Student: The target is the crossover junction endodeoxyribonuclease of Sulfolobus islandicus rod-shaped virus 1, and the binder is a nanobody.

Target: MNIRQSGKYYEYKTLEILEKNGFKALRIPVSGTGKQALPDLIATKNNTIYPIEVKSTSKDVVTVRNFQIEKLFKFCEIFNFCECHPLVTVYYKKYKIVIVYELSQDVRTKEKIKFKYGINS

Starting binder: EVQLVESGGGLVQPGGSLTLSCAASGSTSNIFQMAWYRQAPGKKRELVAGIYNDGSANYMDSVKGRFTISRDNAKNSVYLQMNSLRAEDTAVYYCTAHKIRGSDGSGHQYWGQGTLVTVSS

Structure prediction before any mutation:
């Protein structure tokens, strides 16, 4: 297995950063291979559940396809007793930083979403 | 929007010290991380240090042990204490803020205008 193609390392790095920031989190092994697509991680904080898709990139941009987004929203449909907010996290390798993106409902209609690390005013 | 104002840059001799300050204003309630980046002439912008909401910090290898990032949550401010400065630390230093929320995957990193640090004998 090529270490650059393994998502496990970056899933654990992301989990570590989330826990340092007050989340309780766990990793779901083999999340994309079963009959139901599952998030890479589940985290909780303050009565909220966060299903998470973890990405890493050596570039300043990553593209996430609708299938990967929709599975998080569908995961949230199971939980009617608390807030549930899907996240995408991106580990930017050249900067060694995790950026957390909370998804809103309007992204569910898009075929793909680009997450960029760059300058804003 | 978040507005970031840096201060504290200047000219210093090798081995000297400077403290950079950054004040955040505007919609600051969901900032996940603040960080300092730098860009030397002709070089790519690079992360120097980052600090998460819980005060945990990360540093690029070349500044570990010399630079310390800290934050004052009451003032929405972040600081970079730079000790044992070297010529290679000469750069424009930028304060940044990353919000968790991002419905379209773009535009959630905010940048100040920068403060120049020159290390010269």
């Amino acid at each position: 297995m090529n270490i650059r193609q393994s998502g496990k390392y970056y899933e654990y790095k992301t989990l570590e950063i989330l826990e340092k920031n007050g989340f309780k989190a766990l990793r779901i092994p083999v999340s994309g291979t079963g009959k139901q697509a599952l998030p890479d991680l589940i985290a909780t904080k303050n009565n909220t559940i966060y299903p998470i898709e973890v990405k890493s990139t050596s570039k300043d941009v990553v593209t996430v396809r609708n299938f990967q987004i929709e599975k998080l929203f569908k995961f949230c449909e199971i939980f009617n007793f608390c807030e549930c907010h899907p996240l995408v996290t991106v580990y930017y390798k050249k900067y060694k930083i995790v950026i957390v993106y909370e998804l809103s409902q309007d992204v569910r209609t898009k075929e793909k979403i680009k997450f960029k690390y760059g300058i804003n005013s | 929007e978040v507005q970031l104002v840096e201060s504290g840059g200047g000219l210093v001799q090798p081995g000297g010290s400077l403290t950079l300050s950054c004040a955040a204003s505007g919609s600051t309630s969901n900032i996940f991380q603040m960080a300092w980046y730098r860009q030397a002439p002709g070089k790519k912008r690079e992360l120097v240090a980052g600090i998460y909401n819980d005060g945990s910090a990360n540093y690029m290898d070349s500044v570990k042990g010399r630079f310390t990032i800290s934050r004052d949550n009451a003032k929405n401010s972040v600081y970079l204490q730079m000790n044992s400065l070297r010529a290679e630390d000469t750069a424009v230093y930028y304060c940044t803020a990353h919000k968790i929320r991002g419905s379209d995957g773009s535009g959630h990193q905010y940048w100040g205008q920068g403060t120049l640090v020159t290390v010269s004998s």

Which site are we considering?

Tutor: The strands near the target's C-terminus and a neighbouring helix. All structures and binding effects here are inferred by computation, not observed. Numbering is sequential along each chain, and each mutant is built on and compared with the template, the best design so far.

Student: Does S56T, in the binder's CDR2, hurt or help? The starting design has no reliable pose, so serine's contacts are unknown.

Tutor: Neither, by prediction. The pose stays uncertain, and the template stands.

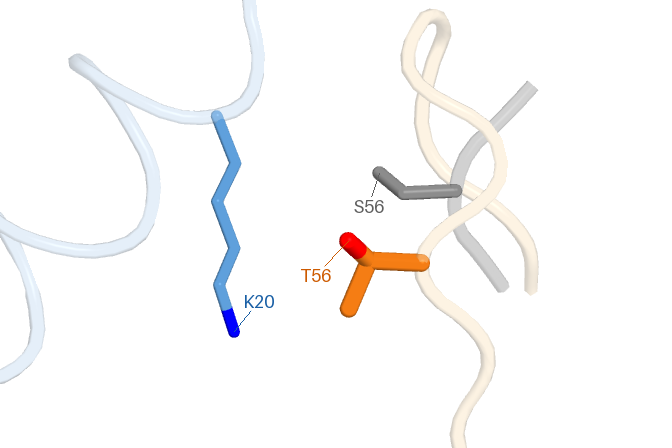
S56T with target K20, showing the old side chain in gray, the new in orange and the target in blue. Each close-up shows one of several predicted models, with close polar atoms joined by dashes; the text goes by what most predictions agree on, which may be fewer bonds.

Student: Is binding preserved with I100M, in CDR3, where the contacts are also unknown?

Tutor: Predicted binding is essentially unchanged, again with no pose to interpret. Isoleucine stays.

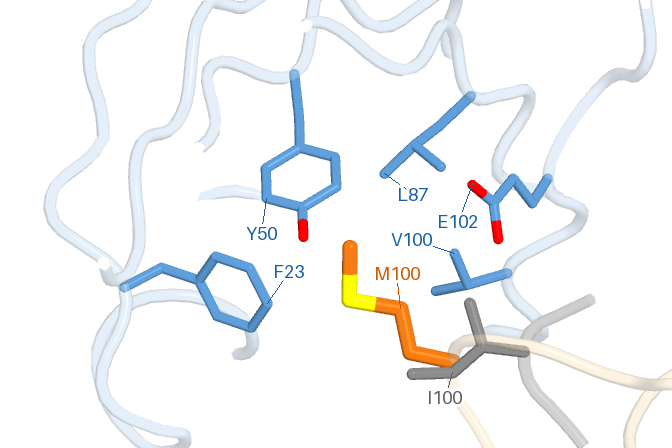
I100M with target F23, Y50, L87, V100 and E102.

Student: Does Q109D, at another CDR3 position with unknown contacts, make a better binder?

Tutor: Yes, it is predicted to, and it becomes the template. A defined pose emerges, though the aspartate only grazes target G118 and N120, which hardly explains the gain.

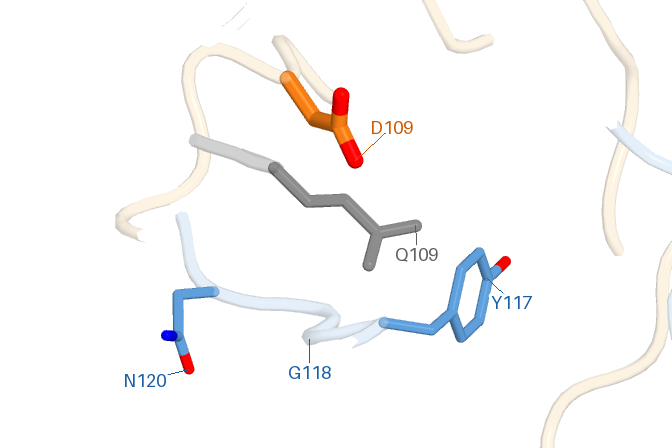
Q109D with target Y117, G118 and N120.

Student: In CDR2, D54 rests against target K20, and their backbones hydrogen-bond. How does D54F affect complex formation?

Tutor: It is predicted to be disfavoured. The pose becomes uncertain, perhaps because a bulky ring suits this spot beside a lysine less well than a small acidic group.

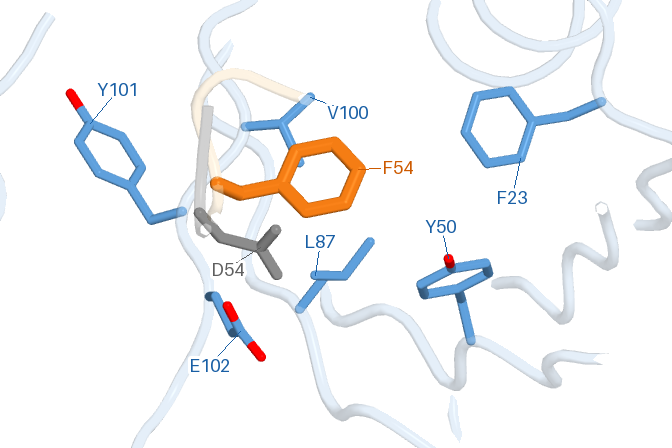
D54F with target F23, Y50 and V100, the old binder laid onto the new pose.

Student: In CDR3, G102 brushes target Y101 and E102, while S103 bonds to target E102 and S104 and touches L103. Do G102P and S103V together hurt or help?

Tutor: Neither, in the prediction, so the template stays. Proline makes the same faint contacts. Valine keeps the backbone bond to target E102 and trades the S104 bonds for packing against V107 and F115. Gains and losses may cancel.

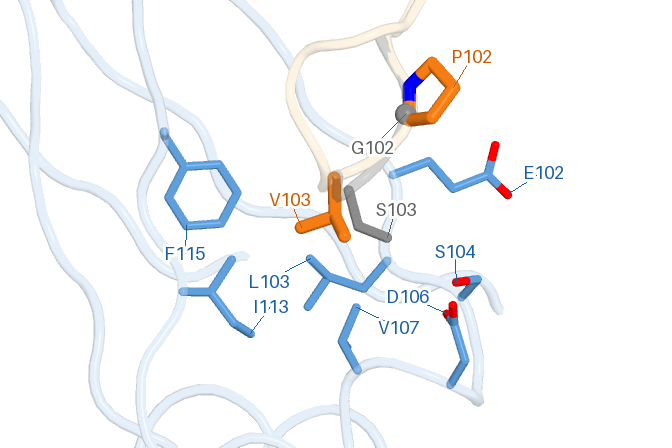
G102P and S103V with target E102, L103, S104, V107 and F115.

Student: Is binding preserved when that same serine is replaced in S103L?

Tutor: No, predicted binding falls sharply, and no dependable pose remains. There may be room for serine or valine but not the longer leucine, although valine appears only alongside proline.

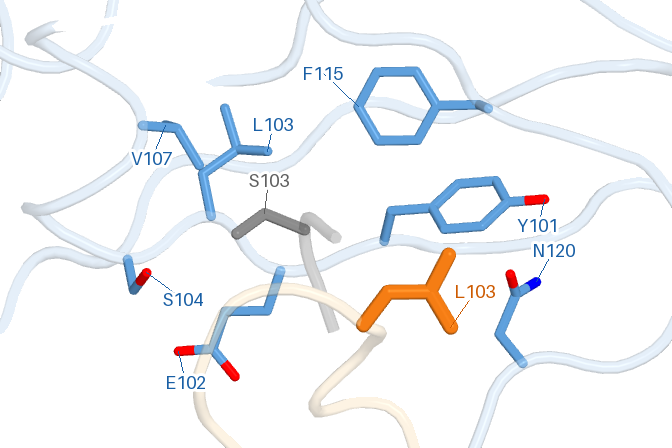
S103L with target E102, L103, S104, V107 and F115.

Student: N53, in CDR2, hydrogen-bonds to target N21. R101, in CDR3, lies against target I99 and Y101, pairs backbones with V100 and E102, and bonds to the K116 backbone. Do N53Q and R101L make a better binder?

Tutor: No, a worse one is predicted. Glutamine bonds to target N21 through its backbone. Leucine keeps arginine's contacts except the bond to target K116, and CDR2 loses contacts with target K20. This mutant alone cannot apportion blame.

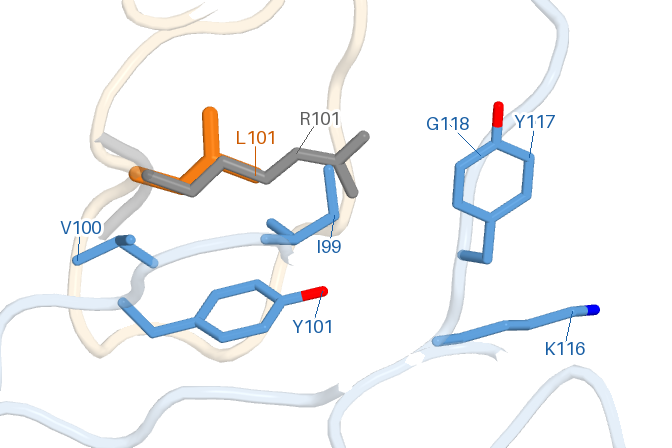
R101L with target I99, V100, Y101 and K116.

Student: What does R101I, replacing that same arginine, do to complex formation?

Tutor: It is predicted to be strongly disfavoured, with no settled pose. Isoleucine cannot supply the side-chain bond to target K116, and its branching near the backbone may fit poorly.

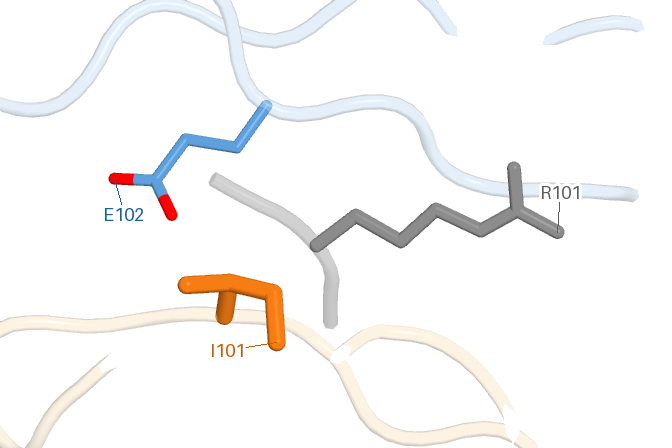
R101I with target E102, the old binder laid onto the new pose.

Student: Does R101L by itself hurt or help?

Tutor: It hurts predicted binding and leaves the pose uncertain. Arginine's long reach and polar tip probably offer something neither hydrophobic replacement can.

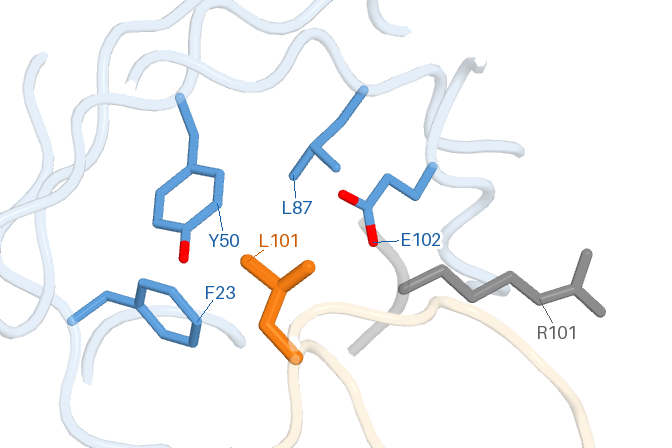
R101L with target F23, Y50, L87 and E102, the old binder laid onto the new pose.

Student: Is binding preserved with N53V, which replaces the asparagine bonded to target N21?

Tutor: Yes, essentially preserved in the model, and the template is unchanged. Valine touches target N21 and bonds to it through the binder backbone, so the amide side chain seems dispensable.

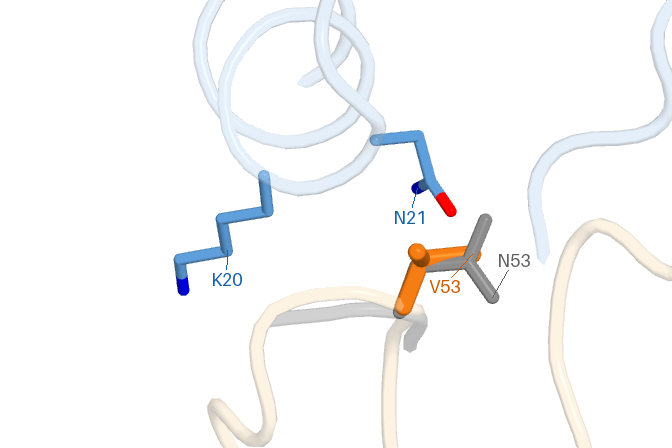
N53V with target K20 and N21.

Student: Q33, in CDR1, sits against target I97. Does Q33F make a better binder?

Tutor: Yes, a far better one by prediction, and it is the new template. The ring contacts target I97, I99 and Y117, probably covering this hydrophobic patch better than polar glutamine does. The pose also shifts, and binder Y52 gains a bond to the target V98 backbone.

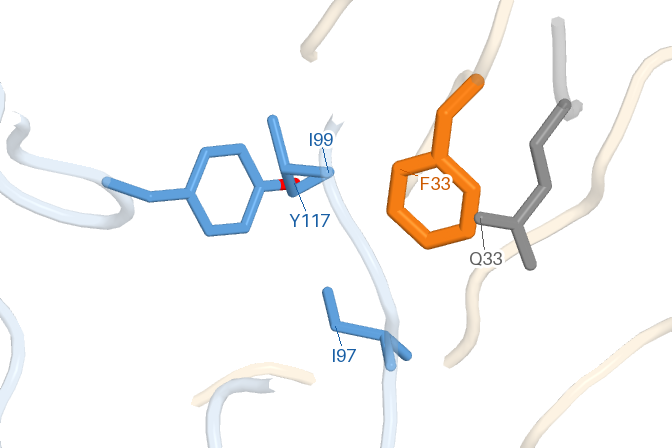
Q33F with target I97, I99 and Y117.

Student: Binder I100 touches target V100. What is expected of I100F?

Tutor: Complex formation is predicted to be disfavoured. The ring reaches target L18, F23, Y50 and L87 as well as V100, but the pose shifts and binder F33 loses target Y117. The extra local packing may come at the expense of the fit elsewhere.

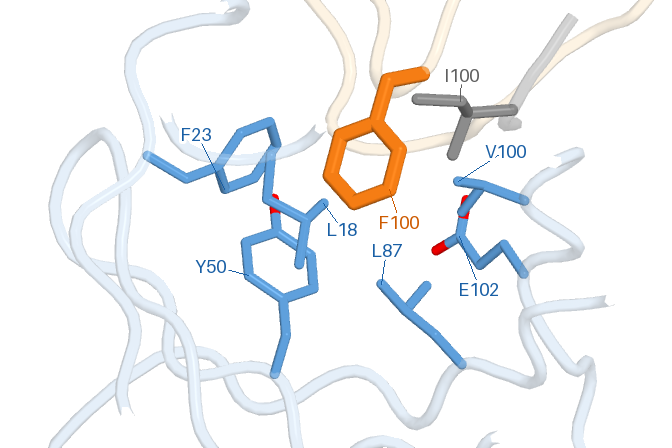
I100F with target L18, F23, Y50, L87 and V100.

Student: D104, in CDR3, only skims target S104 and D106. Does D104Q hurt or help?

Tutor: It is predicted to hurt. Glutamine's backbone bonds to target K110, while the contacts of framework Y37 and R45 rearrange. Losing a negative charge near that lysine may be the cost.

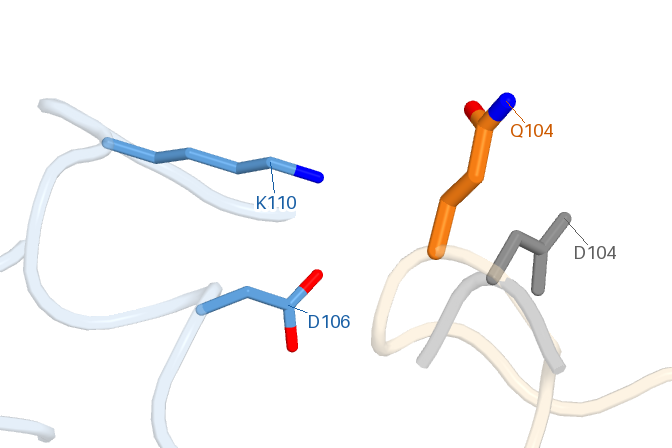
D104Q with target D106 and K110, the old binder laid onto the new pose.

Student: Binder D109 now leans on target Y117. Is binding preserved with the reversion D109Q?

Tutor: Preserved and improved, by prediction, so it is carried forward. Glutamine keeps that contact and adds a bond to the target G118 backbone. Its longer amide may suit the pose adopted with F33, which would explain why the earlier preference reverses.

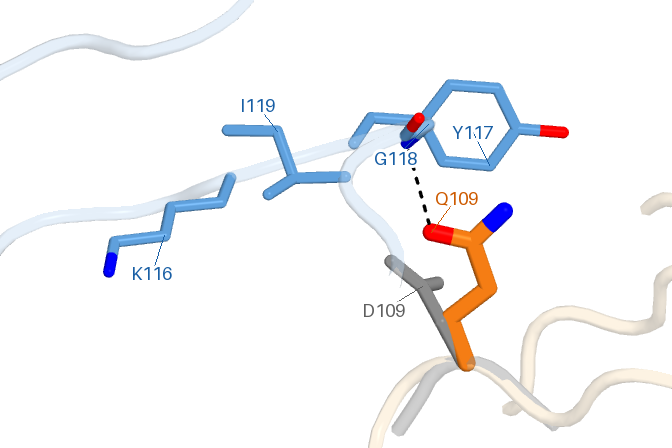
D109Q with target K116, Y117, G118 and I119.

Student: F32, in CDR1, contacts target I17, N21 and V100. Does F32H make a better binder?

Tutor: No, a worse one in the model. Histidine retains only target V100, and binder N53 and D54 lose their bonds to target N21. The smaller, more polar ring probably bridges helix and strand less well.

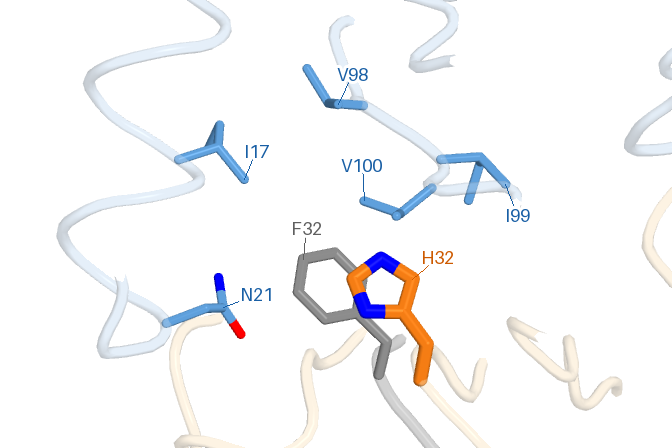
F32H with target I17, N21 and V100.

Student: Binder I100 touches target V100 and now pairs backbones with E102. How does I100V affect complex formation?

Tutor: It is predicted to be disfavoured. Valine keeps both interactions and adds packing against target Y101 and E102, so local contacts do not explain the loss. Some CDR2 contacts with target K20 and N21 disappear, which may matter.

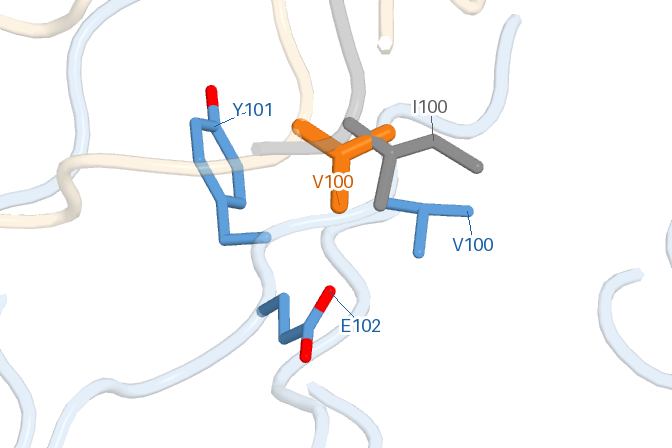
I100V with target V100, Y101 and E102.

Student: Neither binder S56 nor G102 has a consistent target contact in this template. Do S56T and G102P together hurt or help?

Tutor: They help predicted binding, and both are kept. Threonine lightly touches target I17 and K20, while proline rests against target E102 and S104 and may stiffen CDR3. Neither substitution is isolated on this template, so the credit belongs to the pair.

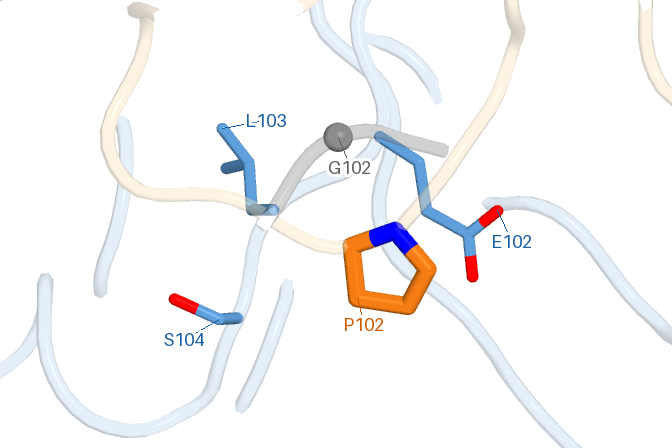
G102P with target E102, L103 and S104, the old binder laid onto the new pose.

Student: Which design is best overall?

Tutor: That last mutant, which differs from the start by Q33F, S56T and G102P. It is predicted to bind far better, with a confidently modelled interface.

Final binder: EVQLVESGGGLVQPGGSLTLSCAASGSTSNIFFMAWYRQAPGKKRELVAGIYNDGTANYMDSVKGRFTISRDNAKNSVYLQMNSLRAEDTAVYYCTAHKIRPSDGSGHQYWGQGTLVTVSS

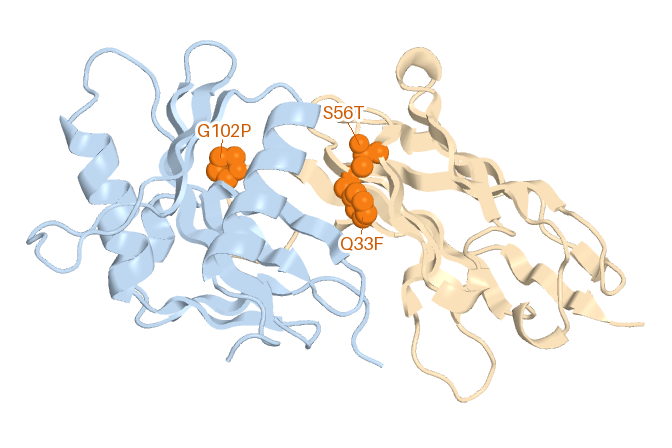
The final complex, with the target pale blue, the binder pale orange and the side chains that differ from the start as orange spheres.

Student: So what does this target want from a binder?

Tutor: The predictions favour hydrophobic rings in CDR1: F33 over target I97, I99 and Y117, and F32 between target N21 and V100. In CDR2 they favour the small, acidic D54 beside target K20 and N21.

In CDR3 they favour the medium-sized I100 against target V100, the long, polar R101, and the small S103, whose backbone pairs with target E102 and S104. Binder D104 forms a salt bridge with target K110, and Q109 bonds to target G118 in this pose. Binder P102 is favoured together with T56.

They disfavour phenylalanine at binder position 54, phenylalanine or valine at 100, leucine or isoleucine at 101, leucine at 103, histidine at 32 and glutamine at 104. Added contacts seem worthwhile only when the rest of the interface can accommodate them.